Student: The target is an FHA domain-containing protein from Barnesiella.

Target sequence: MKQVICPKCGKTFSFDESRYDASCNISFICPACRKRFLMTLPEIDACHKNDIDTSLGFITVLENAFGYRQEFPLHAGDNIIGRASKGTEVDIPIETSDMSMDRRHCIINVKEKGNRPILTVRDNPSLTGTFLRHELLSDRERAVLHDGDVVTIGATTFIVHIPDEEDEEYFE

Starting binder: NSSRYVQMTFTYEHDGVEKTVTIGNLDKDNEPALRLRLFRVLKVYFPDASDEEIREIISEEIRKLQ

Computed backbone of the complex, before any changes:
């Protein structure tokens, strides 16, 4: 099963991709807006990249001497972050030559609480430590993250983004 | 503000081999944390340098910001 996003209205719905190969034009009728559209499997996969759900937050890895800018969505639960390496699987594998970043460096936990996620960061532990707002996290510290927070692992920095789909509508 | 965050380049030579590493997004206004981060990172990149050599390399580059 694979998900497709209607290009007309943004409704996401599932289909069985096993009947098609990469060259097939697949015809869809959106269950929400009922408009017809055609996509191939590569186009559907590219759409998913562009429409990645970031309602639980995402991180932006800053370009530096070791790697290019990268963005990763956060998932509920633990997101293990580290330097991408064959044979080590983590939730957020950063493509980089930064050898001061561990293959499993830090962990962002996401707790869903109503429609407001609560994010915390901790060191895994790592060789070079994890810095939040330019201050070293202590060994067992689990620090709350806010939108725009700066996290540094090795020689690499990422920014935490927590999009708010409801405004901070508060006057109450 | 761009003047607060800087990039630094560090060079160390050992047995005729010179290594250079460039580290960005450094908060020059928080010198204690900056020194600690740089020390930990440079120990990885300059494994043949003594702790005192690393601290001196860091201090030299920080002085250039004056």

Tutor: All structures here are predicted, and every binding outcome is computed from them rather than measured.

Student: Can I make the replacement L36Y in the binder without losing predicted binding?

Tutor: No, binding likely drops sharply. L36, in the first helix, rests against the target's F131 and L136. Tyrosine keeps those neighbors, and the binder even gains contacts with the target's L127 and T128, so the contacts don't explain the loss. A rigid ring may fit here less well than leucine.

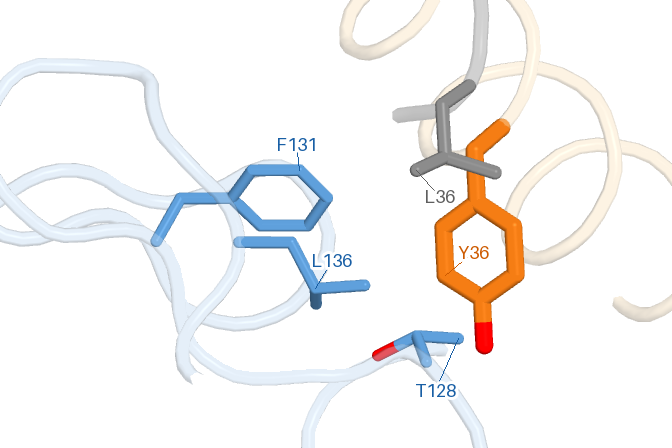
L36Y beside the target's T128, F131 and L136, with the old side chain gray, the new one orange and target residues blue. Throughout, dashed lines are the polar contacts of just the one model drawn; the text counts only contacts that most of the models share.

Student: Does T22Y leave the target bound more firmly in the model?

Tutor: No, about as firmly. Either residue at this second-strand position only grazes the target's A65 and F66, and the binder's V21 loses its contact with F66. The starting sequence remains our working design.

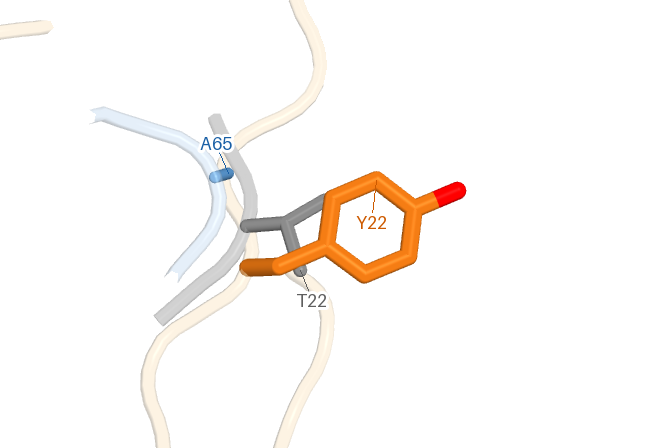
T22Y near the target's A65.

Student: Is R37V expected to let the binder engage the target more strongly?

Tutor: No, less strongly. From the first helix, R37 lies against the target's F131 and T152 and hydrogen-bonds to the backbone of G154. Valine keeps only F131, probably because it is short and has no side-chain donor.

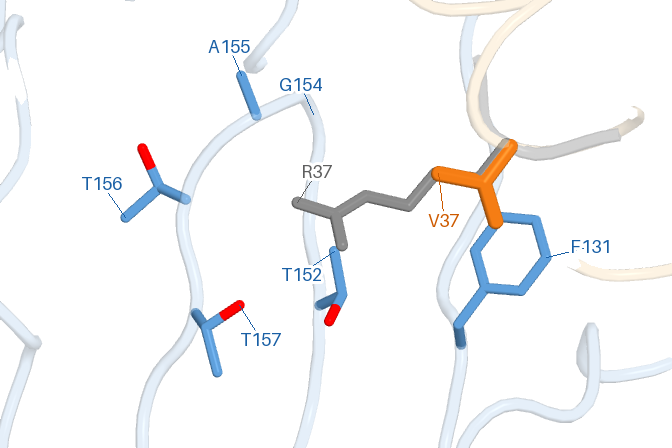
R37V with the target's F131, T152 and G154.

Student: Is the R40Q variant predicted to bind more tightly or more loosely than the working design?

Tutor: More loosely. R40, one helical turn further on, touches the target's T128 and L136, while glutamine reaches only T128. Arginine's length may matter, or its positive charge, or both.

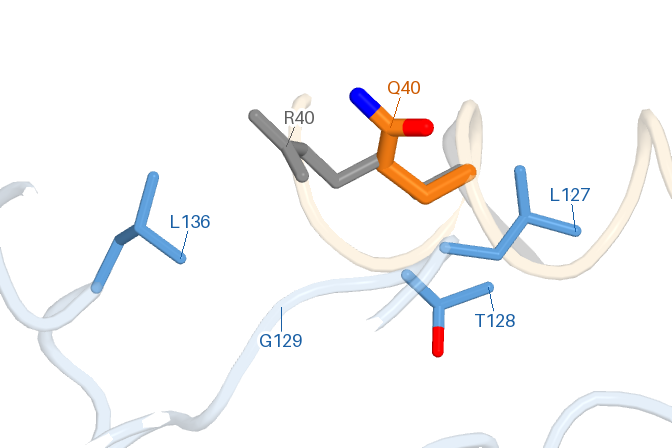
R40Q with the target's L127, T128, G129 and L136.

Student: What consequence do N30L and R37S together have for predicted binding?

Tutor: It becomes much weaker, and the model cannot place the binder reliably. The loop residue N30 normally hydrogen-bonds to the target's E135, which leucine's side chain cannot do, and serine lacks the reach of R37. Either or both could be responsible.

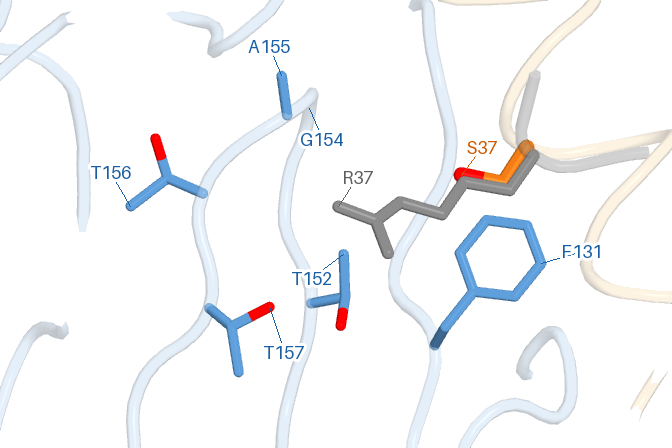
R37S with the target's F131, T152 and G154.

Student: Can I use L36F and expect to keep binding?

Tutor: No, binding likely falls a long way. Leucine touches the target's F131 and L136, phenylalanine only L136. Since tyrosine keeps both and also fares badly, I infer that the trouble is aromatic bulk, more than the missing contact or tyrosine's hydroxyl.

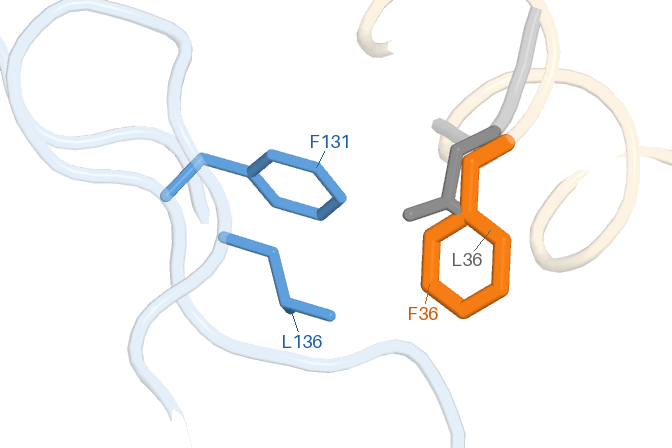
L36F beside the target's F131 and L136.

Student: Does G24A give a firmer predicted hold on the target?

Tutor: Yes, a firmer one. G24, in the loop after the second strand, makes no lasting contact, whereas alanine brushes the target's N64. That is little new surface, so the methyl group may also help by restricting a flexible backbone. G24A enters the working design.

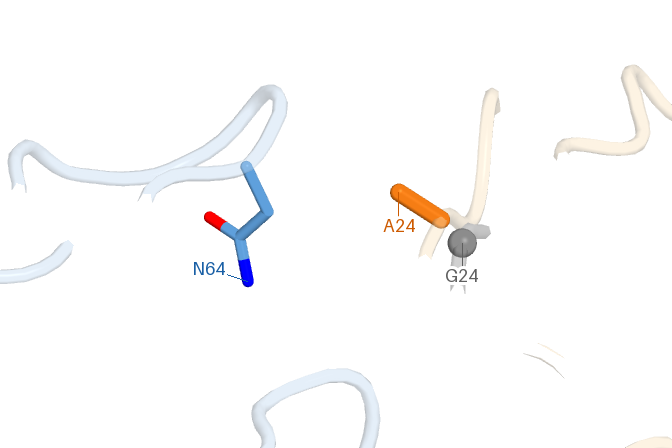
G24A near the target's N64.

Student: Will D27Q with K28V make the modelled binder engage more strongly?

Tutor: Yes, more strongly. In this loop, residue 27 lies against the target's H134 before and after, and residue 28 has no persistent contact either way. The gains are nearby: the binder's A24 settles against N64, while its N25 meets L62 and hydrogen-bonds to the backbone of E63. The loop may seat better, though I can't credit either replacement alone. Both are carried forward.

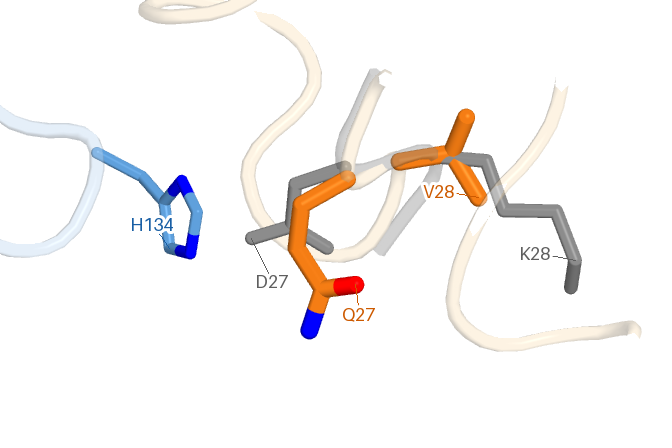
D27Q and K28V, with the target's H134.

Student: Is the A24H variant predicted to bind more tightly or more loosely?

Tutor: Neither; it binds about as well in the model. Histidine keeps alanine's contact with the target's N64 and adds A65. There seems to be room for a larger side chain but little reward, and A24 stays.

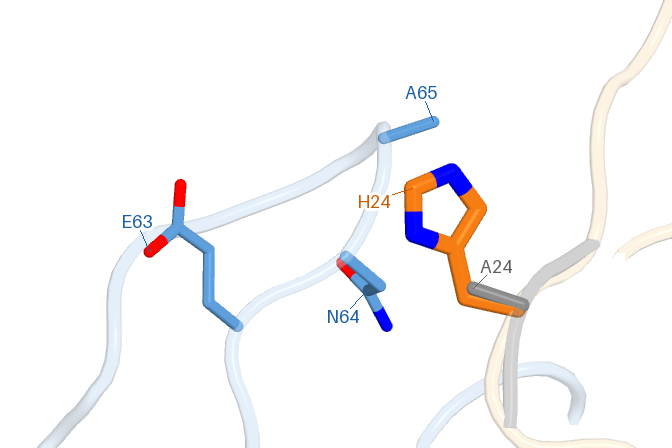
A24H with the target's E63, N64 and A65.

Student: What does I23P do to predicted binding?

Tutor: It becomes far weaker. I23, in the second strand, sits against the target's A155. Proline hardly reaches it, and the binder's A24 loses N64. With a constrained backbone and no amide hydrogen, proline probably distorts the strand and the following loop.

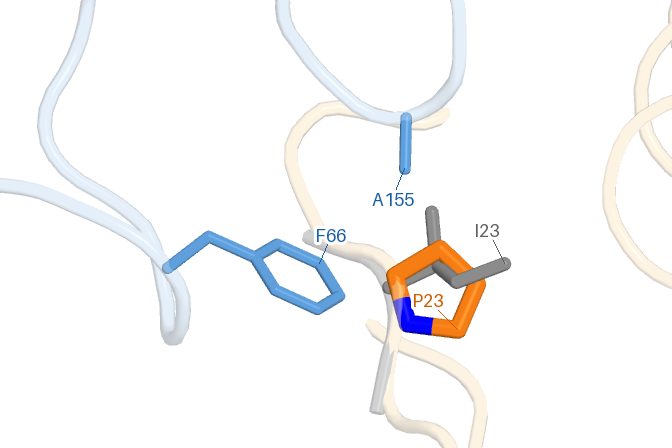
I23P with the target's F66 and A155.

Student: Can I combine A33G and Y45P without losing predicted binding?

Tutor: No, expect a large drop. Both lie in the first helix. Residue 33 skims the target's F131 and H134 either way. Y45 touches F66 and M99 and hydrogen-bonds to D98 and the M99 backbone, all of which proline gives up. The binder shifts, its N30 losing E135 and its V41 losing A155. Glycine and proline both tend to destabilize helices, so the blame can't be assigned to just one.

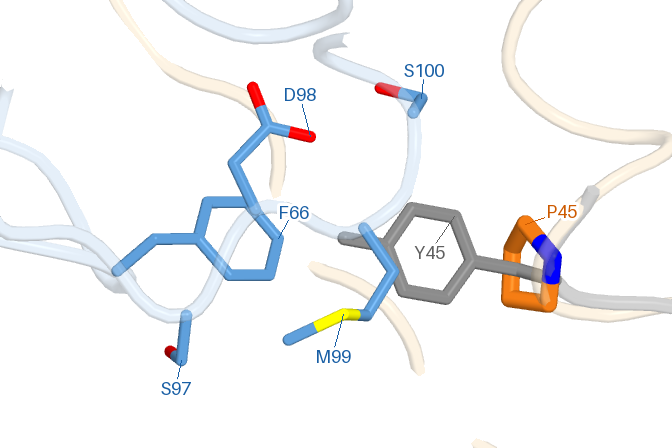
Y45P with the target's F66, D98, M99 and S100.

Student: With A33R alone, is the target bound more firmly in the model?

Tutor: No, less firmly. Alanine only skims the target's F131 and H134, while arginine forms a salt bridge with E135, and the binder's R40 gains F131. However, the binder's N30 loses its hydrogen bond to E135. Arginine may be displacing a better partner, and exposed salt bridges often contribute little.

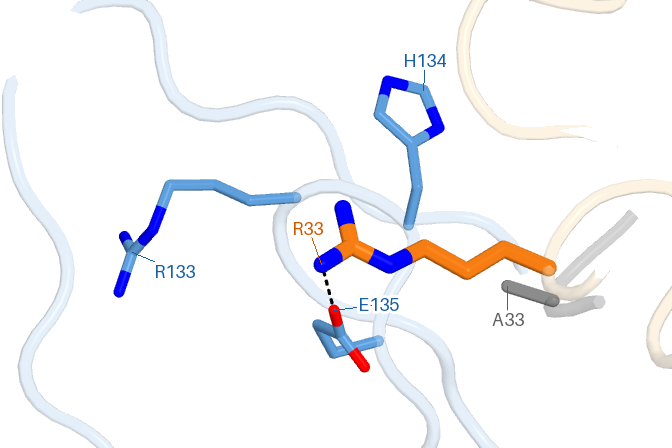
A33R with the target's R133, H134 and E135.

Student: Is R37H expected to strengthen engagement?

Tutor: Yes, it should engage more strongly. In the current working design, R37 touches the target's F131 and T152 but no longer shows its hydrogen bond to the G154 backbone. Histidine keeps both contacts and restores that bond. Its ring plausibly offers a donor, which valine lacks, with less flexibility than arginine. R37H joins the working design.

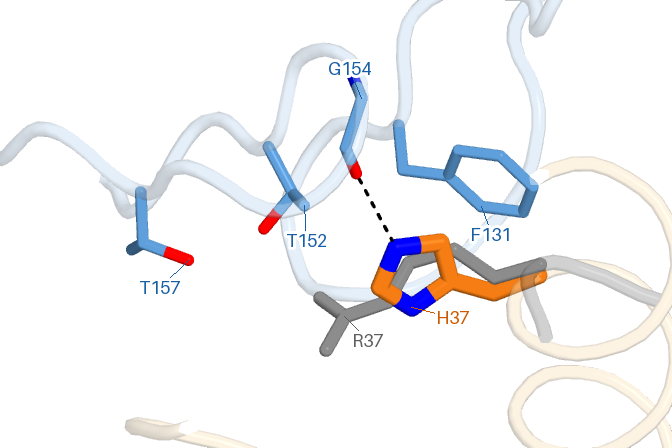
R37H with the target's F131, T152, G154 and T157.

Student: Does the Q27M variant bind more tightly or more loosely in the prediction?

Tutor: Neither; it is about level. Methionine lies against the target's H134 as glutamine does, suggesting that this loop contact doesn't need the amide. Q27 stays.

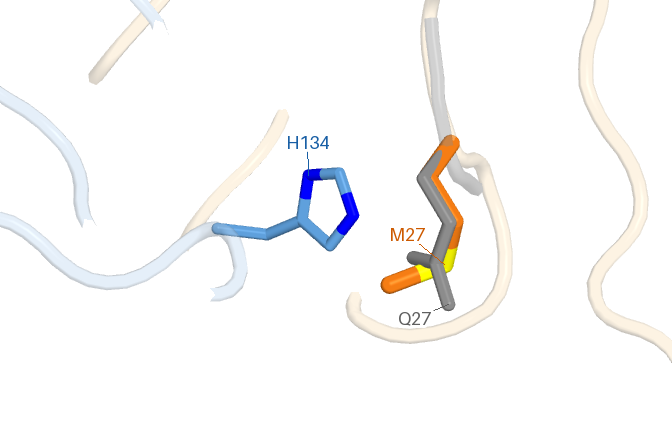
Q27M beside the target's H134.

Student: What consequence does Y45L have for computed binding?

Tutor: It is essentially unchanged. Leucine gives up tyrosine's contact with the target's F66 and its hydrogen bonds to D98 and the M99 backbone, nestling against M99 and S100 instead. The binder's V44 gains L127, while its V21 loses F66. The new packing apparently makes up for the lost bonds, but Y45 stays.

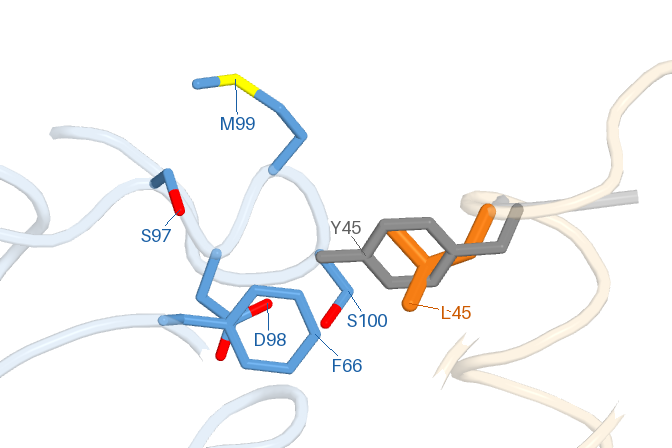
Y45L with the target's F66, D98, M99 and S100.

Student: Can I introduce R40E and expect binding to hold?

Tutor: No, binding likely drops steeply. R40 now spans the target's T128, F131 and L136, and with glutamate no dependable bound arrangement emerges. Glutamine is similar in size and costs less, albeit in an earlier design, so negative charge probably adds to the penalty for shortening. The target's nearby E135 could contribute.

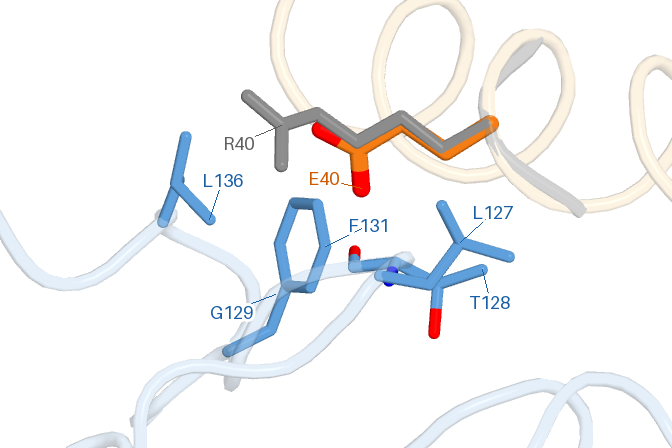
R40E laid onto the earlier design's pose, with the target's T128, F131 and L136.

Student: Do V44T and Y45W together give a firmer modelled hold?

Tutor: No, a less firm one. Threonine keeps valine's contact with the target's S100. Tryptophan touches F66, D98 and M99 but makes neither of tyrosine's hydrogen bonds. Leucine manages without those, so their loss is unlikely to be the whole story. Tryptophan's bulk may be at fault, or threonine's polarity and poorer fit to a helix.

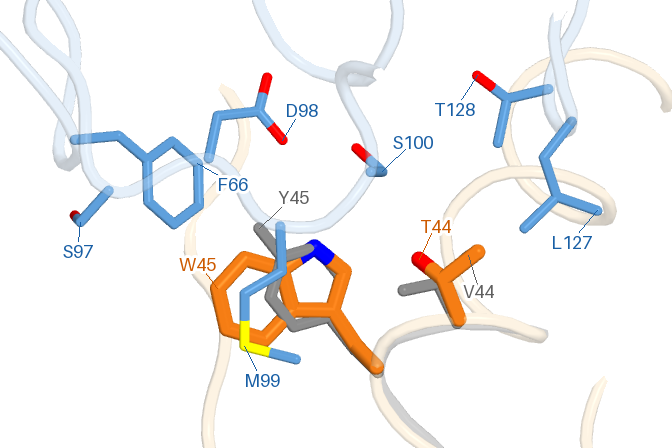
V44T and Y45W with the target's F66, D98, M99 and S100.

Student: Will Q27L make predicted engagement stronger?

Tutor: No, it is about as strong. Leucine rests on the target's H134 like glutamine and methionine, so extra hydrophobicity seems to earn nothing here. Q27 is retained.

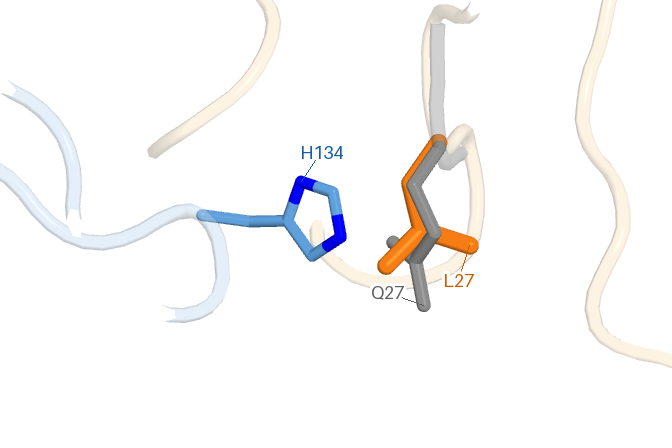
Q27L beside the target's H134.

Student: Which design comes out best overall?

Tutor: The one carrying G24A, D27Q, K28V and R37H. It is predicted to bind far better than the start, with a confidently modelled interface.

Final binder: NSSRYVQMTFTYEHDGVEKTVTIANLQVDNEPALRLHLFRVLKVYFPDASDEEIREIISEEIRKLQ

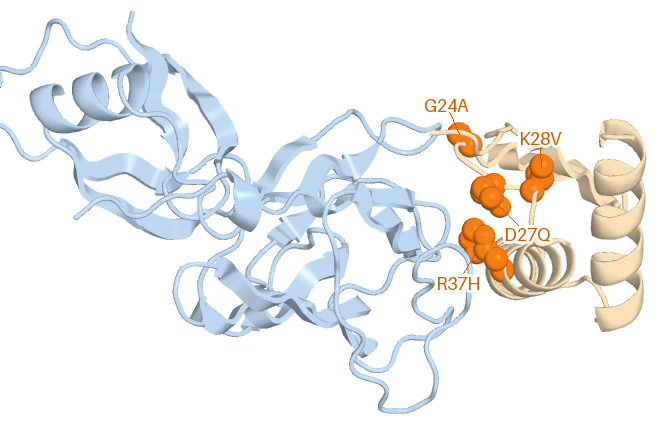
The final complex, with the target pale blue, the binder pale orange and side chains that differ from the start as orange spheres.

Student: So what does this target want from a binder?

Tutor: The predictions favor a helix laid across the target's F131 and L136, with leucine at binder position 36, histidine at 37 donating a hydrogen bond to the G154 backbone, and a long, positive arginine at 40. Further along, the binder's V41 and V44 meet the target's S100, and position 45 accepts either hydrogen-bonding tyrosine or well-packed leucine.

On the strand and loop, they favor keeping the binder's I23 against A155, alanine or histidine over glycine at 24, and the Q27 and V28 pair, with which N25 reaches the target's E63 backbone. Position 27 takes methionine or leucine equally well, and 22 tolerates tyrosine. The binder's N30 seems best left paired with the target's E135.

They disfavor phenylalanine or tyrosine at 36, valine at 37, glutamine and especially glutamate at 40, arginine at 33 and proline at 23. The pairs N30L with R37S, A33G with Y45P, and V44T with Y45W are also predicted to weaken binding, though each replacement's share is unresolved.